# Fitting a minibinder to a steroid delta-isomerase

The starting design is a helical minibinder of 87 residues, set against loops and helices of a steroid delta-isomerase from Alphaproteobacteria.

Target sequence: MTSPDQMVRAVQSYVEAFDKGDPEMVVALFAADATVEDPVGTPPHVGHEAIRAFYTKSMQTGAKLHLDGPVRVAGDTAAFAFHVGFAKPGMQVDVIDLFRFGPDGKVVSMQAFFGPTNMKGF

Starting binder sequence: MTYSVEDVEKYLNRKLSEKEKKIVKIVLKTGEIMKMPEEAILAAAIALLAEGEYDPNAAIDSFVDQAKEKLTEEEWEELKKEVKKQL

Predicted complex (target, then binder):
Amino acid sequence: MTSPDQMVRAVQSYVEAFDKGDPEMVVALFAADATVEDPVGTPPHVGHEAIRAFYTKSMQTGAKLHLDGPVRVAGDTAAFAFHVGFAKPGMQVDVIDLFRFGPDGKVVSMQAFFGPTNMKGF
Amino acid sequence: MTYSVEDVEKYLNRKLSEKEKKIVKIVLKTGEIMKMPEEAILAAAIALLAEGEYDPNAAIDSFVDQAKEKLTEEEWEELKKEVKKQL
Repeated sequence: MTSPDQMVRAVQSYVEAFDKGDPEMVVALFAADATVEDPVGTPPHVGHEAIRAFYTKSMQTGAKLHLDGPVRVAGDTAAFAFHVGFAKPGMQVDVIDLFRFGPDGKVVSMQAFFGPTNMKGF
Repeated sequence: MTYSVEDVEKYLNRKLSEKEKKIVKIVLKTGEIMKMPEEAILAAAIALLAEGEYDPNAAIDSFVDQAKEKLTEEEWEELKKEVKKQL
């Protein structure tokens, strides 16, 4: 069972990966067969190769994540609010992510909650 | 409601370039085929514009490849027709 501290550290590593532009730091958080649904309602990215490709392209935009409060943890899930800034000024997305952890402490599913009303400056 | 390029332009309060229209048309067609929620279609289209500014072909290819995993063979052929039309 993944501890609250481990879940918080995983979220912090996720944020730091964007600061460094290092998609391997993101991939390392995920289970081999993990899913990333970003945003919710779109086709998920499944497995390390797809997840690597997605975050590599996301980081090419200059995306940086800024936490908007504490990471909330309960059971096997971390939920956190943040906003995304981009290399292009004025662009922002307000997001809530859910990370669900498996028994080995890896993220087995990620869901990003945002819609058009959360996107500014595009 | 069926989303069009004009609906995206109205939402963003700006005109889209020809490159941007290509991206949006592919995302709108994908959403139609997959019966995605309308809000998710619009969010995905807008997000893909940001990625497409840096590498539009890679952004399109990645999005289409993820959708392919969820499509029947017939749906995939339909999407490929739209991708060809926009190239």

The binder's third helix supplies much of the interface. Its E39, L42 and A43 gather around target P116, while its I46 and A50 rest on target F122. The fourth helix reaches target P44, H45 and K57.

All structures and binding outcomes here are computed, and none has been measured. Each design is made from the current lead, the best so far, which at first is the starting design.

## The fourth helix and target H45

Problem: Binder Q66 lies against target H45 and hydrogen-bonds to it, while binder E51, in the third helix, only grazes target F54, K57, S58 and T61. What does E51->D/Q66->T do?

Solution: The design ranks worse, and the model cannot place it confidently. Aspartate has less reach than glutamate, and threonine branches close to the backbone, which helices tend to dislike. Either replacement could be responsible.

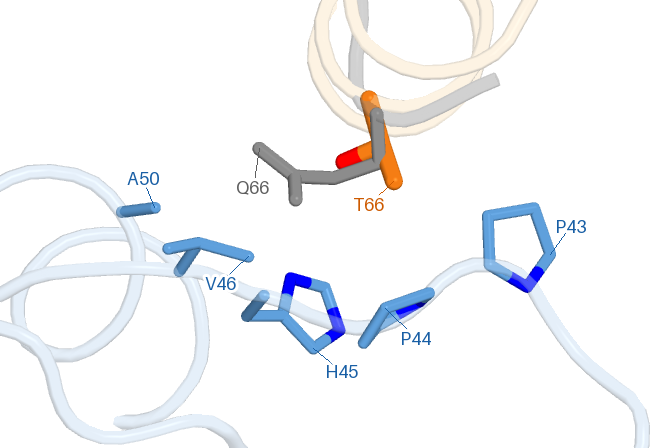
Binder Q66->T, overlaid on the lead's pose near target P43, P44 and H45, with the old side chain gray, the new one orange and target residues blue. Here and below, any dashes link polar atoms that lie close in one sampled model; the text goes by what most predictions agree on, which may be fewer bonds.

Problem: Binder A58, also in the fourth helix, brushes target K57. How does A58->K/Q66->F fare, with a ring replacing the glutamine on target H45?

Solution: It is less likely to bind, by the model, and has no reliable pose. The lysine may repel target K57, or phenylalanine may be too bulky for this spot.

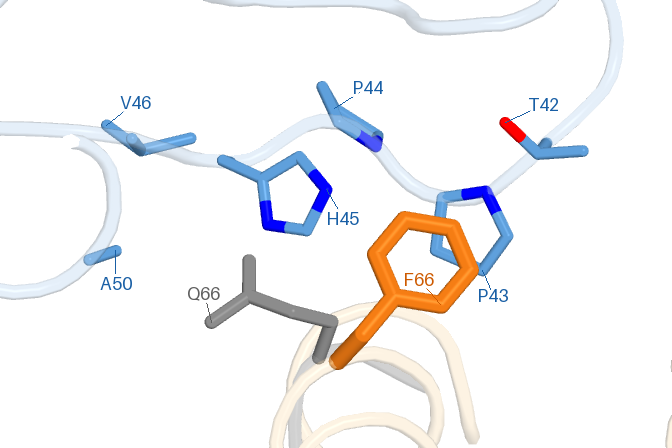
Binder Q66->F, overlaid on the lead's pose beside target T42 through V46.

## Along the third helix

Problem: Binder M36, in the loop before the third helix, rests on target T42, and binder Y54, at that helix's far end, meets target Q60 and T61. What follows from M36->S/Y54->F?

Solution: The modelled interface deteriorates, leaving the binder's position uncertain. Serine gives up most of methionine's nonpolar surface and phenylalanine lacks tyrosine's hydroxyl, but their effects cannot be separated.

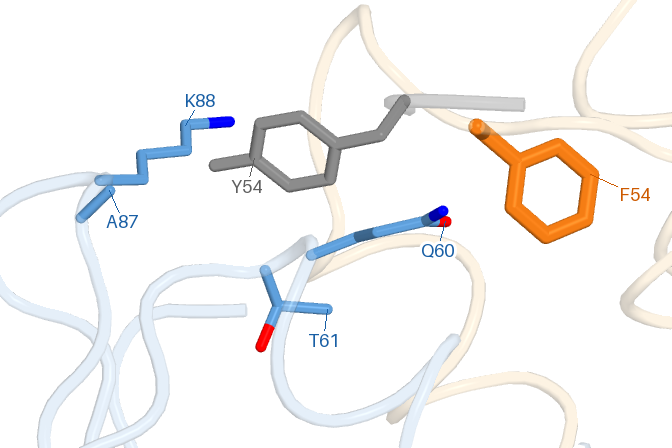
Binder Y54->F, overlaid on the lead's pose near target Q60, T61, A87 and K88.

Problem: Binder A43 sits against target G115 and P116. Does removing its methyl group with A43->G matter?

Solution: The design is predicted to bind more weakly, and no dependable pose emerges. The methyl probably fills a small space against the target, and glycine may also loosen the helix.

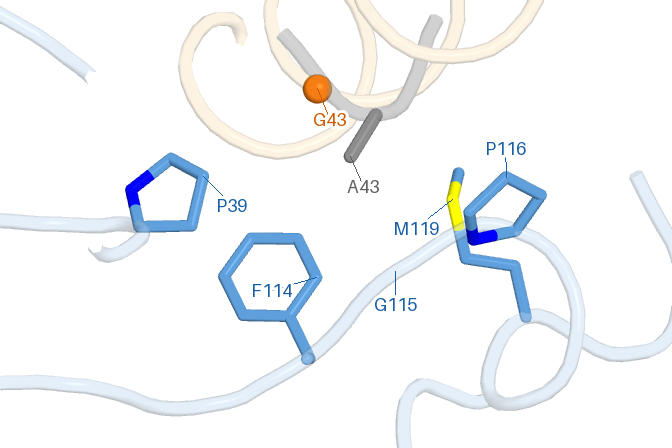
Binder A43->G among target P39, F114, G115, P116 and M119.

Problem: Binder Y11, in the first helix, and binder L42 both touch target P116, and the tyrosine also hydrogen-bonds to the backbone of target P116 and T117. Where does Y11->V/L42->I rank?

Solution: It ranks about the same, so the current lead stays. Binder I42 keeps the proline contact, while V11 hardly reaches it. The tyrosine's hydrogen bonds appear dispensable, at least in this combination.

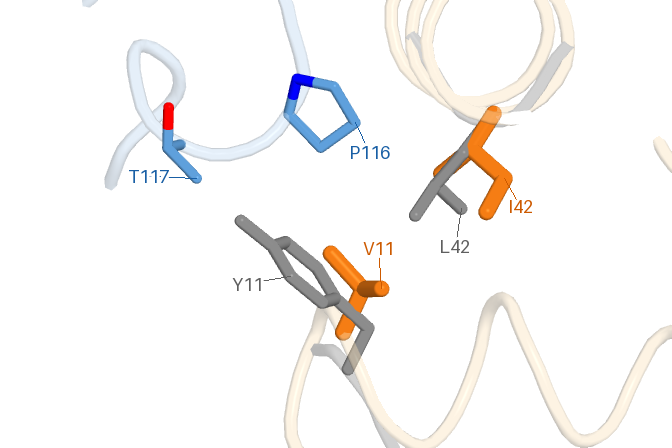
Binder Y11->V/L42->I beside target P116 and T117.

Problem: Binder E53, late in the third helix, forms a salt bridge with target K88. What happens with E53->Y?

Solution: By the model, binding becomes less likely, with no trustworthy placement. Losing the charge pair may contribute, as may the difficulty of housing a large ring.

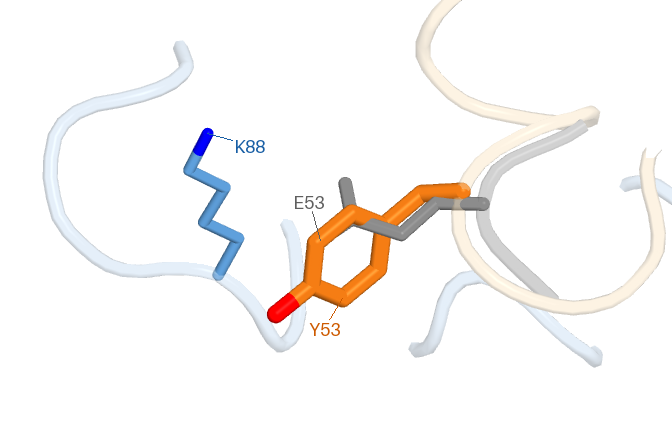
Binder E53->Y beside target K88.

Problem: Binder I46, midway along the helix, nestles against target M119 and F122. How does I46->D do?

Solution: This design ranks worse and cannot be positioned with confidence. A likely reason is that burying aspartate beside methionine and phenylalanine strips water from its charge without offering a partner.

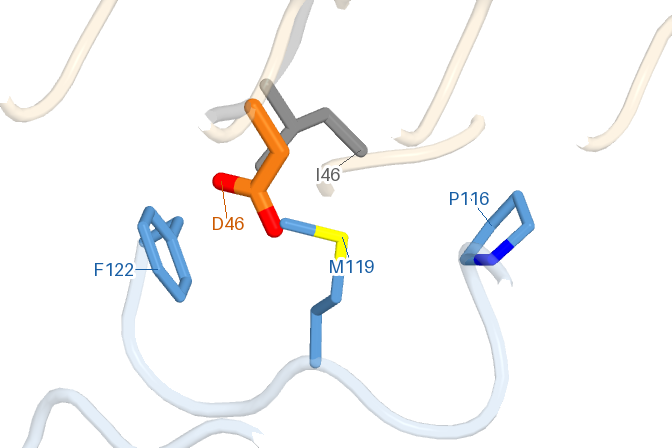
Binder I46->D, overlaid on the lead's pose near target P116, M119 and F122.

Problem: Binder L42 leans on target P116. What does L42->I do on its own?

Solution: Predicted binding is essentially unchanged, and the replacement is not kept. Isoleucine still meets target P116, although binder Y11 loses its hydrogen bond to that residue's backbone. Either isomer seems to offer the proline enough nonpolar surface.

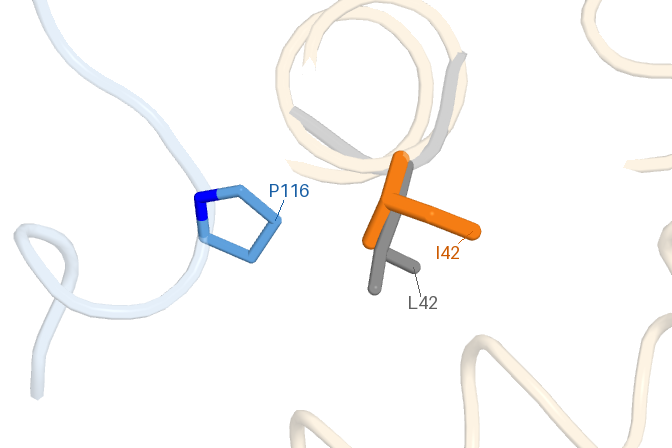
Binder L42->I next to target P116.

Problem: Binder E39, early in the third helix, also lies against target P116. What is the effect of E39->I?

Solution: Weaker binding is predicted, and the pose is unresolved. Touching a proline does not necessarily call for a hydrophobic residue: glutamate may use its flexible stem for contact while leaving its charge in water.

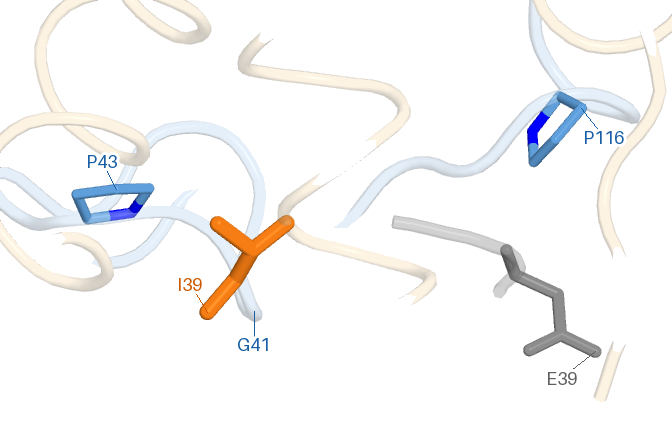
Binder E39->I, overlaid on the lead's pose near target G41, P43 and P116.

## The surfaces around target P43 and P116

Problem: In the fourth helix, binder Q66 contacts target H45 through both packing and a hydrogen bond. What comes of Q66->I?

Solution: The design ranks worse, with no settled arrangement on the target. Like threonine, isoleucine branches next to the backbone, so its shape may be the obstacle.

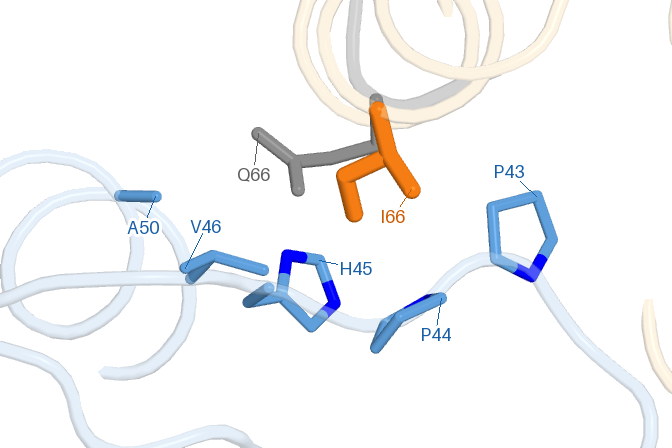
Binder Q66->I, overlaid on the lead's pose near target P43, P44 and H45.

Problem: I46->V shortens the binder side chain on target M119 and F122 by one carbon. How does the interface respond?

Solution: The modelled interface deteriorates, and no convincing pose remains. Together with the aspartate result, this suggests that the position needs enough reach as well as nonpolar character.

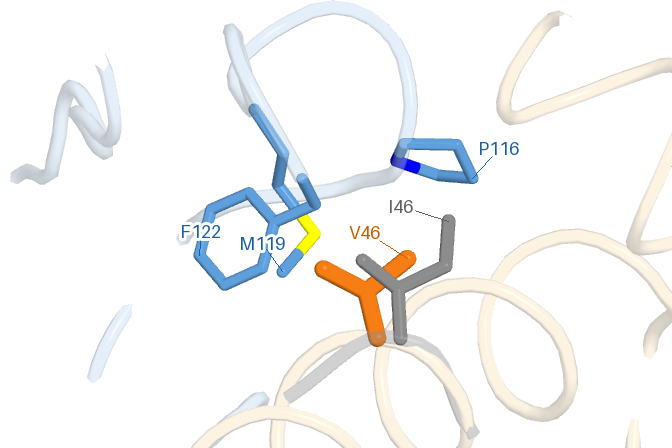
Binder I46->V, overlaid on the lead's pose beside target P116, M119 and F122.

Problem: Binder Y11 hydrogen-bonds to the backbone of target P116 and T117, whereas binder V83, in the fifth helix, has no consistent target contact. What does Y11->F/V83->I do?

Solution: The model finds it less likely to bind and gives no firm placement. The missing hydroxyl is a weak explanation, since valine was tolerated at binder position 11. Isoleucine might disturb the binder's own fold, but the contacts leave the cause open.

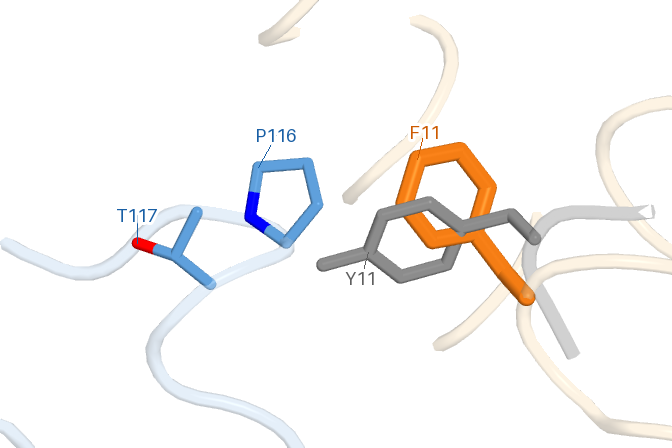
Binder Y11->F, overlaid on the lead's pose near target P116 and T117.

Problem: Binder E39 and L42 share target P116 as a partner. How does E39->F/L42->M compare with the current lead?

Solution: It ranks worse, and its docking is uncertain. A hydrophobic residue at binder position 39 may again be unwelcome, though the methionine could also contribute.

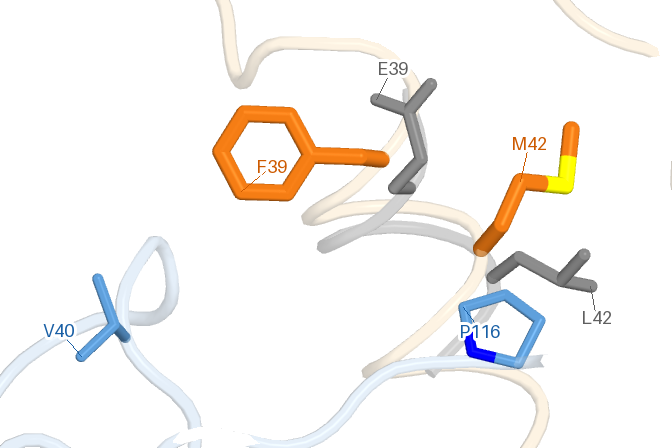
Binder E39->F/L42->M near target V40 and P116.

Problem: In the third helix, binder A40 touches target G41 and binder L42 touches target P116. What happens when A40->G/L42->V shrinks both?

Solution: The ranking holds about level, and the current lead is retained. Binder G40 skims target P39, V40 and T42, while binder V42 stays on target P116. Binder M36 gains contact with target P43, perhaps offsetting the loss of binder Y11's hydrogen bonds to the target backbone.

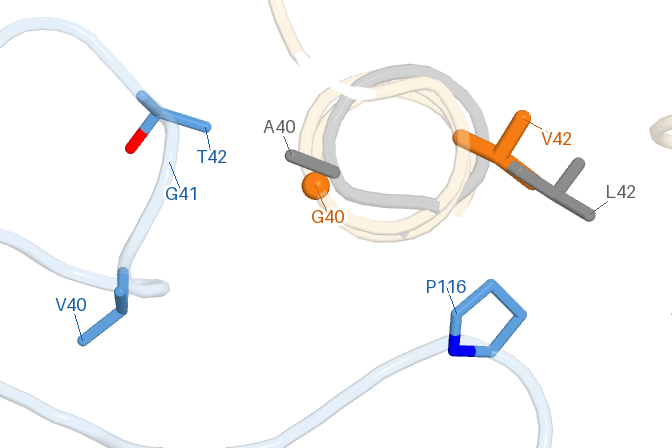
Binder A40->G/L42->V with target V40, G41, T42 and P116.

Problem: Binder A67, in the fourth helix, only just reaches target P43. What does the larger side chain of A67->I bring?

Solution: The design is predicted to bind more weakly and lacks a credible pose. There may be too little room for isoleucine between this helix and the target loop.

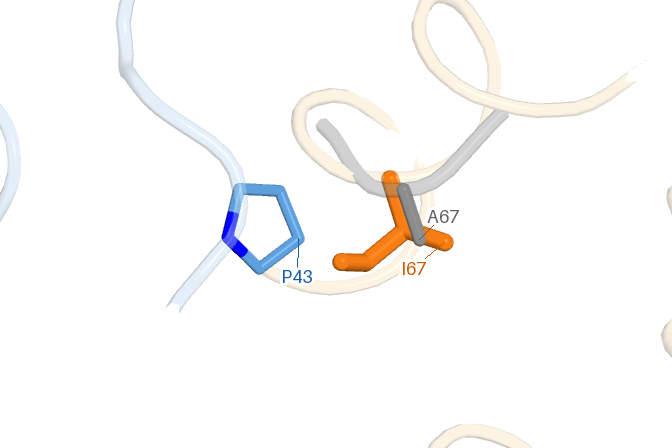
Binder A67->I, overlaid on the lead's pose beside target P43.

Problem: Q66->A leaves only a methyl where the binder's glutamine rests on target H45 and hydrogen-bonds to it. What is the result?

Solution: The design ranks far better and becomes the current lead. Binder A66 fits against target P43 and H45, binder A67 now settles on target P43, and binder E51 gains a salt bridge with target K57.

A small, helix-friendly residue probably lets the fourth helix sit closer to the target, which seems worth more than the hydrogen bond. That reading also fits the poorer designs carrying threonine, phenylalanine or isoleucine here.

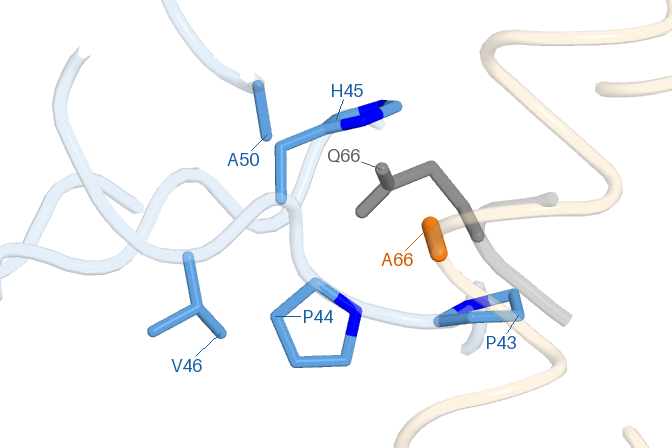
Binder Q66->A near target P43, P44, H45, V46 and A50.

## Around target F54

Problem: In the current lead, which carries A66, binder E53 has no lasting target contact, and binder S62, in the fourth helix, touches target K57. How does E53->M/S62->N fare?

Solution: It ranks worse, so neither replacement is kept. Binder M53 meets target K88, and binder N62 meets target F54 and K57. Binder E51 adds a hydrogen bond to target S58 and binder F63 reaches target P43, while binder P37 leaves target G41. These contacts do not explain the decline, a reminder that added contacts need not improve a prediction.

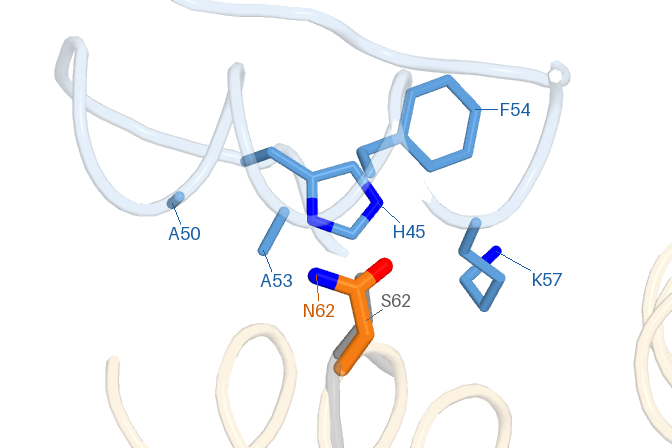
Binder S62->N near target H45, A50, A53, F54 and K57.

Problem: In the third helix, binder A47 lightly touches target M119, and binder L42 rests on target P116. What does L42->I/A47->Q do?

Solution: The modelled interface improves, and this design becomes the current lead. Binder I42 stays on target P116, and binder Q47 makes glancing contact with target D38, P39, F54, F114 and M119. Binder Y11 loses its hydrogen bond to the backbone of target P116, and binder P37 loses contact with target G41.

Glutamine may loosely fill a space that alanine leaves open. The earlier neutral result for L42->I points toward that explanation, but it comes from a different lead, so the gain can only be credited to the pair.

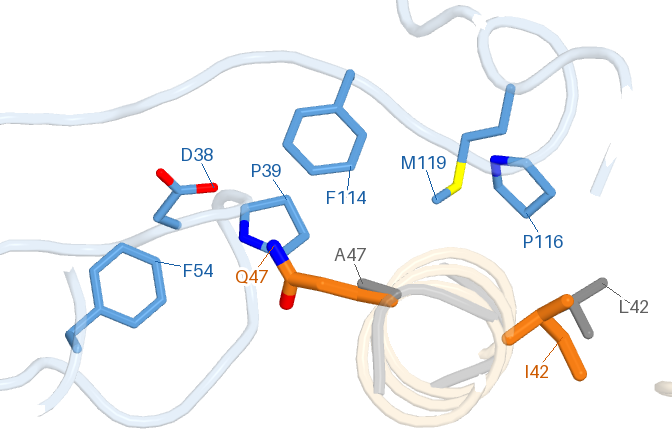
Binder L42->I/A47->Q with target D38, P39, F54, F114, P116 and M119.

## The whole interface

The best design overall carries L42->I/A47->Q/Q66->A. It ranks far better than the starting design, and its interface is predicted with confidence.

Final binder sequence: MTYSVEDVEKYLNRKLSEKEKKIVKIVLKTGEIMKMPEEAIIAAAIQLLAEGEYDPNAAIDSFVDAAKEKLTEEEWEELKKEVKKQL

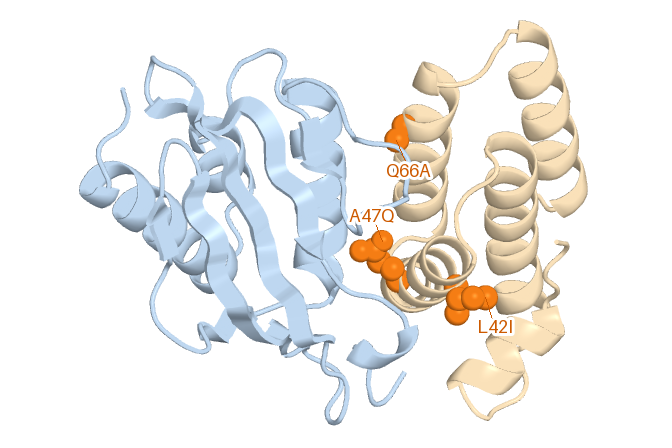
The final complex, with the target pale blue, the binder pale orange and the side chains that differ from the start as orange spheres.

The predictions favor a close fit against the target loop from P43 to H45, with alanine at binder positions 66 and 67. In that arrangement, binder E51 pairs with target K57, and binder Y54 lies nearby on target Q60 and T61.

Against target G115, P116, M119 and F122, they favor nonpolar side chains of the proper size: alanine at binder position 43 and isoleucine at 46. Binder position 42 is more forgiving, accepting leucine, isoleucine or, in one combination, valine. Glutamine at binder position 47 is favored alongside I42, and glutamate is preferred at 39. The hydrogen bonds of binder Y11 appear optional.

The replacements to avoid, by these predictions, are bulky or branched residues at binder positions 66 and 67, glycine at 43, aspartate or the shorter valine at 46, large hydrophobic residues at 39, and tyrosine at 53.